# Design review of a nanobody against a viral A-type inclusion protein

Target, the viral A-type inclusion protein from a Chitinophagaceae bacterium: MRRILIASAVLVLAACNNDSGSTVKSGQKTLADSLEMDVDKGHSQGMGKMGKLTRYQQYTRTLRDSINALPPASRAKLDATLKQLDTLQRQIDSADLEMNKWMEAYRYDSLKDNPELRATYLSGEKIKVEALVGLILSAISKGDSLLPIAKPAGK

Starting nanobody (both chains are numbered sequentially): QVQLQESGGGLVQAGGSLRLSCAASGSTISDYSVGWYRQAPGKQRELVAHSNRRGNTFYADSVKGRFTISRDNAKNTVYLQMNSLKPEDTAVYYCNANRLYSSNTYSRYWGQGTQVTVSS

Backbone model:
């Protein structure tokens, strides 16, 4: 006779079950989160320079072709310049290639269920993208020095 | 090898939306990583969106949350959906495709560009 009160709870717990087994407290930044920000910074720096890099790439090709089309006496006067432009072309092409290879290979969502392995992965990617940004900036700096379109007007 | 042709540019009011298309021919666009660049008058060309062949997307900070790059392999076409447009988005937009043939050999292809003008 009488009465079992079953609290029909409280599947309010259902509201929290979208937490995919992370052991990190809500709002706490992990090492992996910090490294992801560093990789994103390097990536954004590289993207910000790709417009200039690829414009220098095309202009260097055009300038080399123009010099090679000159009469022999005129071309001979520019032999040292042409060698510098050949070196610049290789440097720009390498930077462009490496940026595209890195963006093809990078997996932003890799190992998100394992913070320690993810931190190891992102630590490697941080090193790669920082070196890549250096390569891009060096190529642009060389282009700034050698290319007429980079120089101030009047000289 | 691949030829790229942009379309869908035009005049739009600030706050509006526009969808750019980049139709590829001569090759299958899914074999390429793709990107959208823009160049405003007197400014440097900038890369604003990129999609690798696995579908990972990258965006410039200035367009994150407003622009979306996507593909339709059945139409051999790449899209740039541009929402919440600002006068600062006024530029010529260029589609770009890249393919690595080996670890040391790549090709880069450009479309001719499409003008986007955002009125205040």
């Amino acid at each position: 006779m009488r009465r079992i009160l079953i609290a029909s709870a409280v599947l309010v717990l259902a509201a929290c079950n979208n937490d995919s087994g992370s052991t990190v407290k809500s709002g706490q930044k992990t090492l992996a989160d910090s490294l992801e920000m560093d990789v994103d910074k390097g990536h954004s720096q590289g993207m910000g320079k790709m417009g200039k890099l690829t414009r220098y790439q095309q202009y260097t090709r055009t300038l080399r072709d123009s010099i090679n089309a000159l009469p022999p006496a005129s071309r001979a006067k520019l032999d040292a310049t042409l060698k510098q432009l050949d070196t610049l072309q290789r440097q720009i092409d390498s930077a462009d290639l490496e940026m595209n290879k890195w963006m093809e290979a990078y997996r932003y969502d890799s190992l998100k269920d394992n913070p320690e392995l993810r931190a190891t992965y992102l630590s490697g990617e941080k090193i790669k993208v920082e070196a890549l940004v250096g390569l891009i900036l060096s190529a642009i700096s060389k282009g700034d020095s050698l290319l007429p379109i980079a120089k101030p007007a009047g000289k | 090898q691949v030829q790229l042709q942009e379309s869908g540019g035009g005049l739009v009011q600030a706050g509006g939306s526009l969808r750019l298309s980049c139709a590829a021919s001569g090759s299958t666009i899914s074999d390429y990583s793709v990107g959208w660049y823009r160049q405003a008058p007197g400014k440097q060309r900038e890369l604003v969106a990129h999609s690798n062949r696995r579908g990972n997307t990258f965006y410039a900070d200035s367009v994150k949350g407003r622009f979306t790059i996507s593909r339709d392999n059945a139409k051999n076409t790449v899209y740039l959906q541009m929402n919440s447009l600002k006068p600062e988005d006024t530029a010529v937009y260029y589609c770009n495709a890249n393919r690595l043939y080996s670890s040391n050999t790549y090709s880069r292809y450009w479309g001719q560009g499409t003008q986007v003008t955002v009125s205040s």

All structures and effects here were computed by comparing predicted complexes, and none was measured.

Mutant 1. With S33L+N52R+R53Y on the binder, predicted affinity fell sharply relative to the starting design. In CDR2, N52 had hydrogen-bonded to the backbone of target M103 and E104, and R53 had formed a salt bridge with E104. S33, in CDR1, had only grazed target N100 and E104. The mutant could not be placed reliably. Added bulk and the lost charge pair were plausible causes, but the three mutations could not be separated.

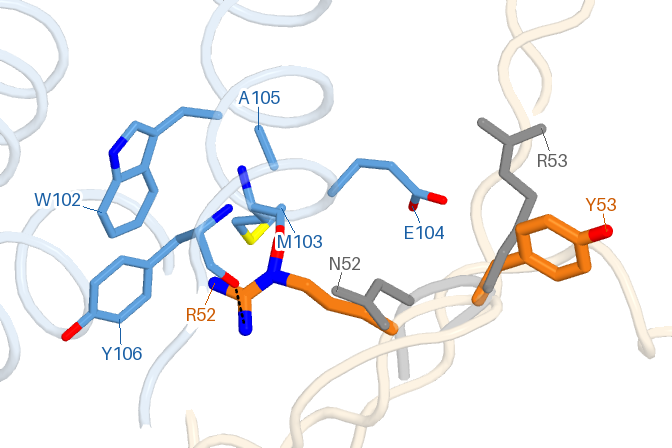
N52R+R53Y beside target M103, E104 and Y106, with old side chains in gray, new ones in orange and target residues in blue. Here and below, any dashes link polar atoms that lie close in one sampled model; only those that persist from model to model count as bonds in the text.

Mutant 2. N52D+N56D+L100R likely disfavored complex formation, and strongly. Binder N52 and N56 had hydrogen-bonded to the target backbone at M103, E104 and Y106, while L100 in CDR3 had rested against target K101. No dependable pose emerged. Aspartate cannot donate a hydrogen bond as asparagine does, and the mutations may also have brought like charges together at target E104 and K101.

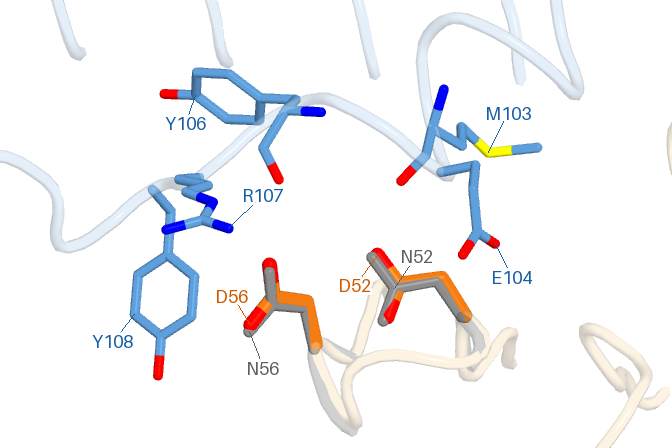
N52D+N56D laid onto the earlier design's pose, near target M103, E104, Y106 and Y108.

Mutant 3. Per the model, N52D alone probably impaired recognition of the target. The binding mode became uncertain, though the loss was smaller than in mutant 2. Since aspartate is about the size of asparagine, the likely problem was a negative charge next to target E104 and the nearby backbone carbonyls.

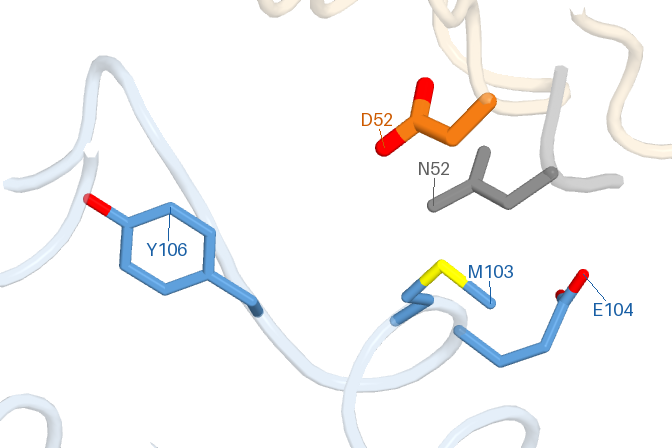
N52D beside target M103, E104 and Y106.

Mutant 4. The Y106R mutant was built from the working design, still the starting sequence, and was predicted to be a much weaker binder. This CDR3 tyrosine had hydrogen-bonded to target Q57 and D96 and lain against D96 and L97, linking two helices. The arginine version found no convincing position. Although it might have paired with D96, a flexible charged chain was apparently a poor substitute for a ring with a polar tip.

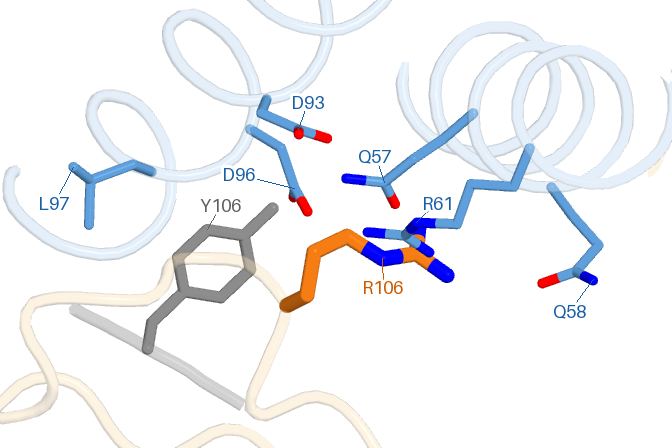
Y106R laid onto the earlier design's pose, near target Q57, D96 and L97.

Mutant 5. For R54K+Y59A, the modelled interface was far poorer than the working design's. Binder R54 had hydrogen-bonded to the backbone of target E104 and leaned on target R107 despite their like charges. Binder Y59 had only brushed target M47. The pose was unresolved, leaving open whether lysine failed to replace arginine or whether Y59 had been supporting CDR2.

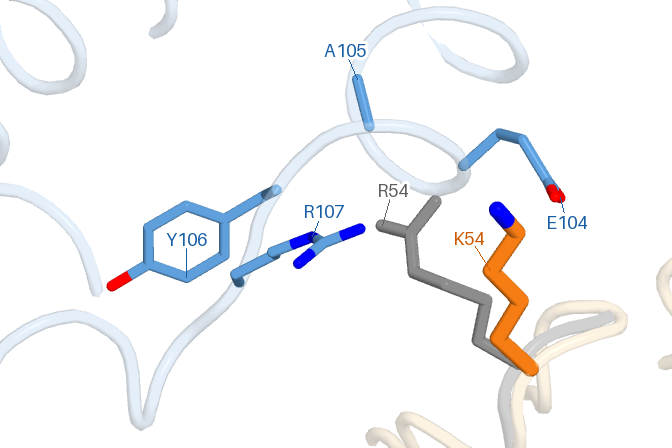
R54K laid onto the earlier design's pose, near target E104 and R107.

Mutant 6. With R54S+N56L+F58A in CDR2, predicted affinity decreased. S54 touched target Y108 and L56 met target H43 and Y106, but both positions gave up their hydrogen bonds to the target backbone. F58 had covered target H43, M103 and Y106, whereas A58 reached H43 and M47. Framework Y37 and L47 lost target M50, binder Q44 moved from target K52 to R55, and binder H50 gained M47. The new contacts apparently did not make up for the lost ring and hydrogen bonds.

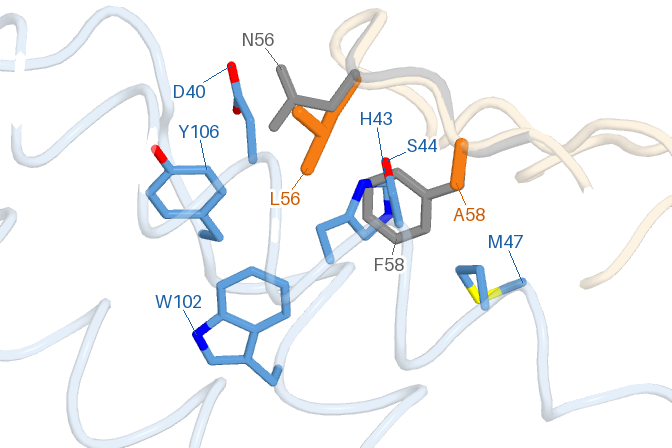
F58A+N56L near target H43, M47 and Y106, with the old binder laid onto the new pose.

Mutant 7. N52K likely worked heavily against complex formation. Lysine might have complemented target E104, yet no credible pose replaced the one in which N52 bonded to the backbone of M103 and E104. Both charges had now fared poorly here, suggesting a close-fitting site better suited to a small, neutral side chain.

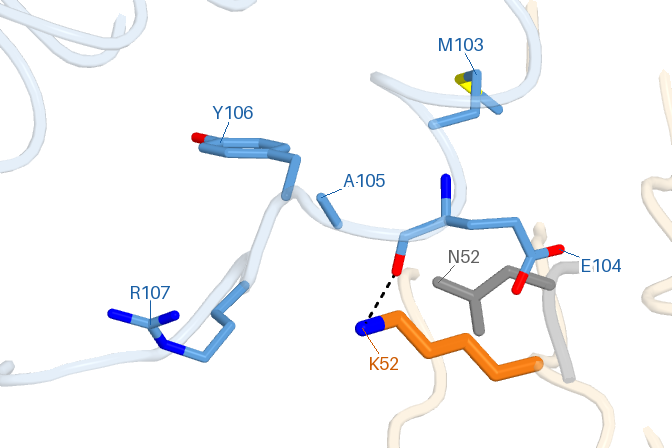
N52K beside target M103, E104 and Y106.

Mutant 8. Per the model, H50Y+F58L+Y106R probably impaired recognition severely. Binder H50 and F58 had both contacted target M103, and binder Y106 had bonded to target Q57 and D96. The complex was poorly defined. Y106R had caused a large loss alone, so little could be learned about the other two mutations.

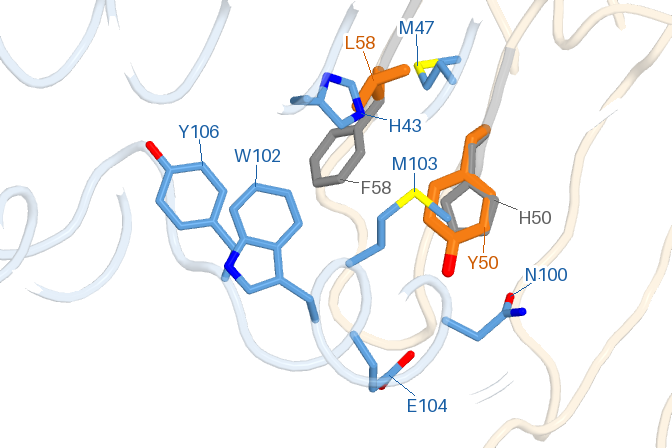
F58L+H50Y laid onto the earlier design's pose, near target H43, M103 and Y106.

Mutant 9. The R53Y mutant, made from the working design, was expected to bind far more weakly. Arginine had both lain along target E104 and paired with its charge, which tyrosine cannot do, and the model settled on no clear pose. This mutation alone was enough to produce a loss like that of mutant 1.

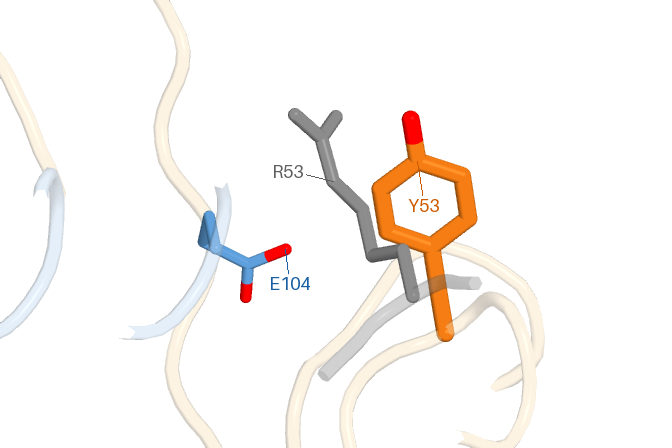
R53Y beside target E104.

Mutant 10. For L100A, the computed interface was much worse than the working design's. The leucine had pressed against target K101, presumably along the hydrocarbon part of its side chain. With alanine the binder could not be located with confidence, which suggested that this nonpolar contact helped seat CDR3.

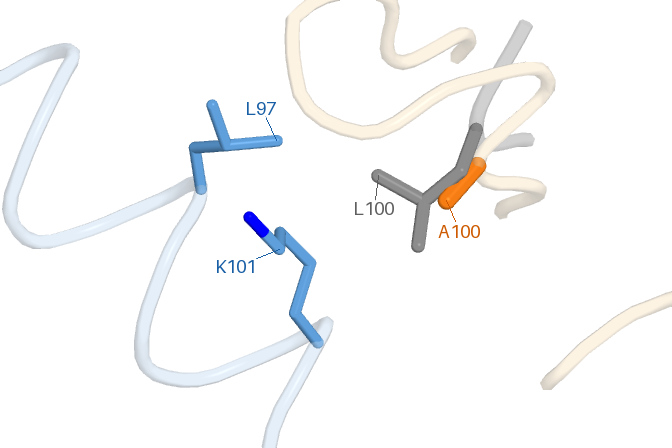
L100A beside target L97 and K101.

Mutant 11. With R53L on the binder, predicted affinity dropped, though less than with tyrosine. The pose was again doubtful. Leucine offered nonpolar surface but no partner for the carboxylate of target E104, supporting the inference that the salt bridge mattered.

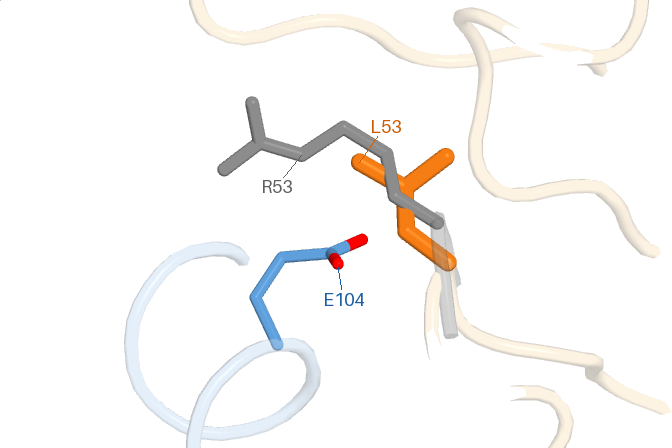
R53L beside target E104.

Mutant 12. F58Y likely favored complex formation by a large margin, and it became the working design. The ring kept to the target surface but moved from H43, M103 and Y106 toward S44 and M47. Framework R45 gained hydrogen bonds to the side chain and backbone of target T54, and binder H50 switched from target M103 to M47. Binder Y37 lost target M50, and N52 lost its bond to the E104 backbone. No hydrogen bond was seen for the new hydroxyl, so the gain may have come from a resettling of the whole binder.

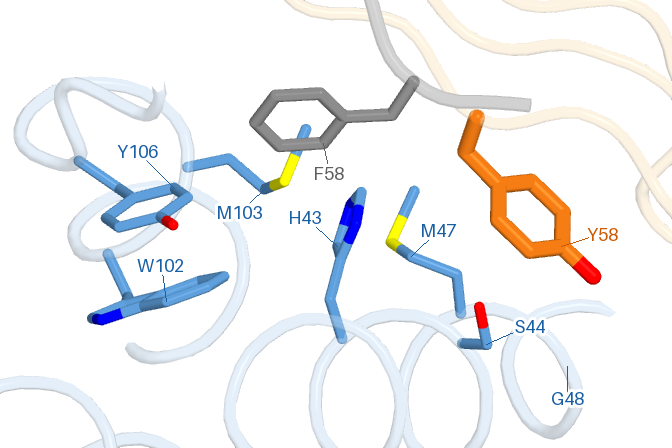
F58Y among target H43, S44, M47, M103 and Y106.

Mutant 13. Per the model, N52H+R53T probably impaired recognition relative to the F58Y working design. H52 traded the bond to the target M103 backbone for one to target H43, and touched M47 and M103. T53 still contacted E104, with a hydrogen bond in place of the salt bridge. Framework Q44 and R45 picked up target R55, but binder S33 lost its bond to E104, Y37 lost target G51, and R45 lost the T54 backbone. The missing charge pair fitted the other losses at position 53, although H52 may have contributed.

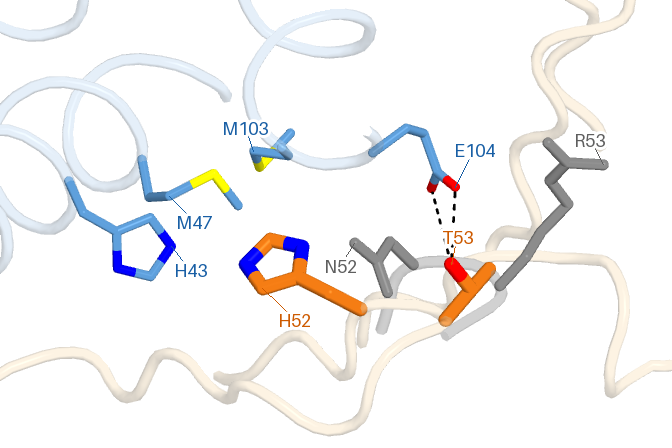
N52H+R53T beside target H43, M47, M103 and E104.

Mutant 14. The N52T+R53D+N56R mutant was built from the working design and predicted to be far weaker. Binder N52 had bonded to the target M103 backbone, R53 had paired with target E104, and N56 had touched target Y108. No trustworthy pose remained. An aspartate facing E104 was the most obvious suspect, but none of these mutations was tried alone.

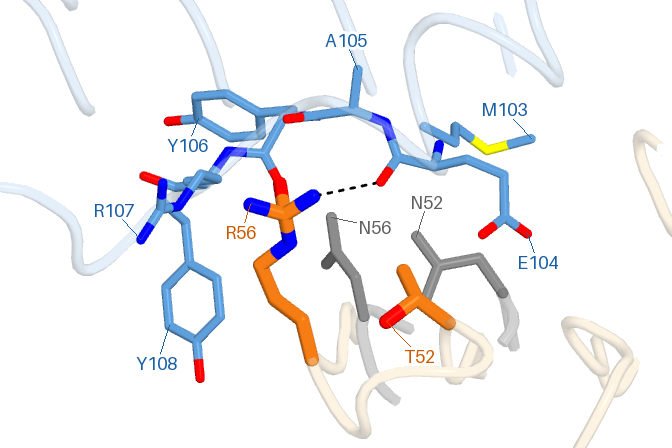
N56R+N52T near target M103, E104, R107 and Y108.

Mutant 15. For S33D+Y58L, the modelled interface fell well short of the working design's. Binder S33 had hydrogen-bonded to target E104, and Y58 had rested on target S44 and M47. The model could not fix the mutant's position. Repulsion from E104, loss of the aromatic ring, or both could have been responsible.

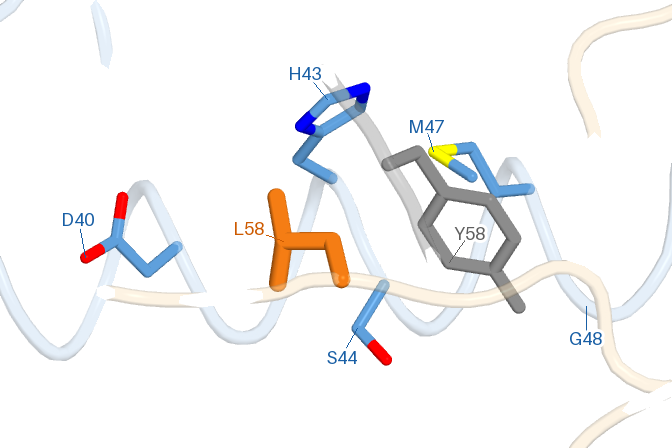
Y58L beside target H43, S44 and M47.

Mutant 16. With N52T+N104D on the binder, predicted affinity increased, and both mutations joined F58Y in the working design. T52 gave up the hydrogen bond to the target M103 backbone and instead nestled against M103 and E104, while binder L100 also reached E104. Binder position 104, in CDR3, had no lasting target contact before or after. Threonine was the more direct explanation, though an indirect effect of D104 remained possible. Position 52 evidently did not require the hydrogen bond, and T52 was unlikely to have been the main fault in mutant 14.

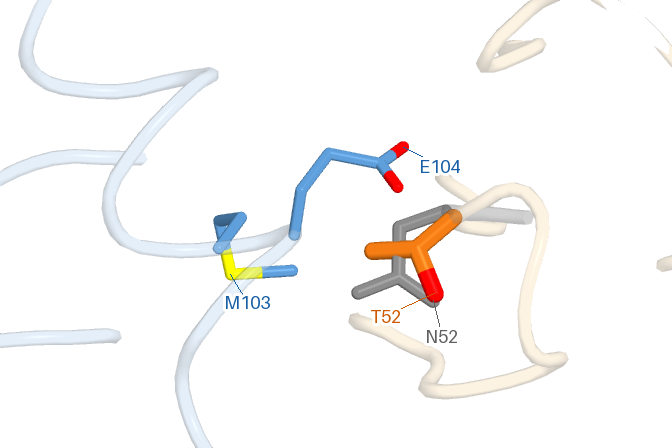
N52T beside target M103 and E104.

Mutant 17. T57A+Y58F+N98L likely favored complex formation, and all three were carried forward. The restored F58 lay against target H43, M103 and Y106, where Y58 had by then touched H43, S44 and M47. Binder H50 returned from M47 to M103. In CDR3, L98 sat against target N100, which N98 had only skimmed, while A57 lost a marginal contact with H43. Binder D61 gained a hydrogen bond to target S44, and the backbone of binder S103 gained one to target K101. Binder S33 lost its bond to E104, and R54 no longer crowded the like-charged target R107. No single mutation could be credited, so the better ring at position 58 may depend on its surroundings.

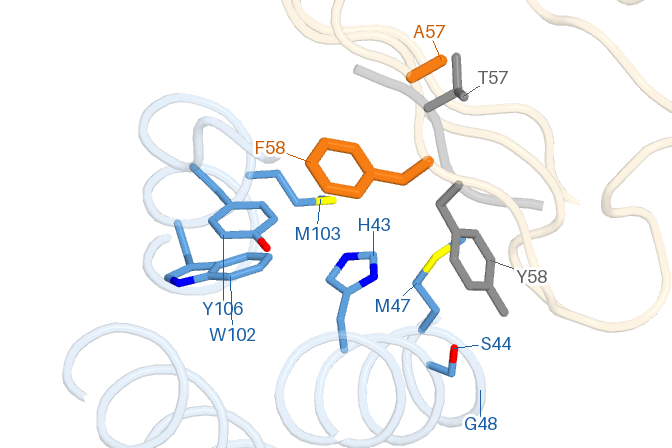
Y58F+T57A near target H43, S44, M47, M103 and Y106.

Mutant 18. Per the model, D104T+S107T probably left recognition about the same, and the working design was retained. Binder position 104 only grazed target L97 with either side chain, and position 107 stayed out of regular contact. Binder R54 again approached target R107, and binder Y106 lost a hydrogen bond to the target D93 backbone, without evident cost. Both mutated positions appeared peripheral.

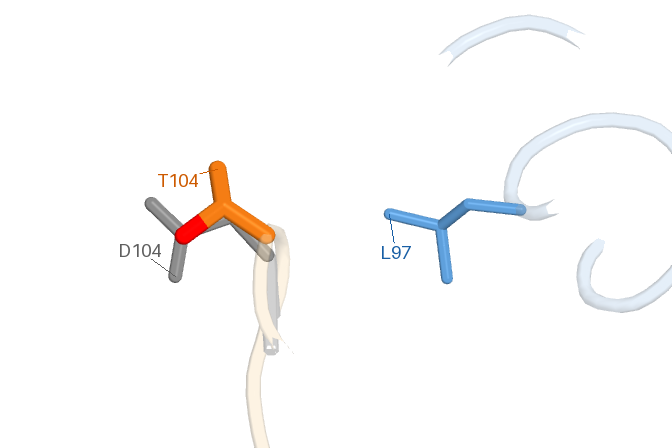
D104T beside target L97.

The best design was mutant 17, which differed from the start by N52T+T57A+N98L+N104D. Its interface was modelled with confidence, and it was predicted to bind far better than the starting nanobody.

Final sequence: QVQLQESGGGLVQAGGSLRLSCAASGSTISDYSVGWYRQAPGKQRELVAHSTRRGNAFYADSVKGRFTISRDNAKNTVYLQMNSLKPEDTAVYYCNALRLYSSDTYSRYWGQGTQVTVSS

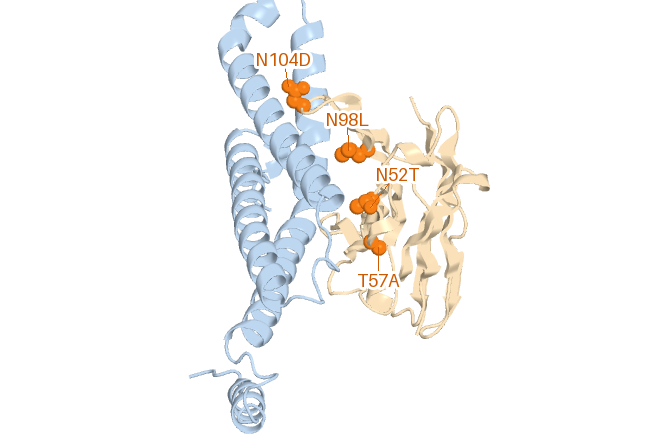
The whole final complex, with the target in pale blue, the binder in pale orange and side chains that differ from the start as orange spheres.

The predictions favored a binder spanning the target's helical surface from H43 to Q58 and from D93 to E104. Single mutations pointed most clearly to three anchors: arginine at binder 53 to pair with target E104, leucine at 100 to cover target L97 and K101, and tyrosine at 106 to lie on L97 and bond with Q57 and D96. Position 52 did best with a small, neutral side chain against target M103 and E104, and position 58 with an aromatic ring near H43 and M103. Leucine at 98, against target N100, belonged to the best combination but was never tested alone.

Other contacts were kept throughout the accepted designs or appeared in the final one without being mutated. Binder Y37 and L47 covered the target patch at M47, M50 and G51, R45 and W110 met target T54 and Q58, and R108 paired with target D96.

The predictions argued against a charge at binder 52, loss of the positive charge at 53, alanine at 100 and arginine at 106. Acidic residues facing target E104 and nonaromatic residues at 58 also accompanied losses, mostly in combined mutants. Binder positions 104 and 107 seemed to leave the most room for conservative change.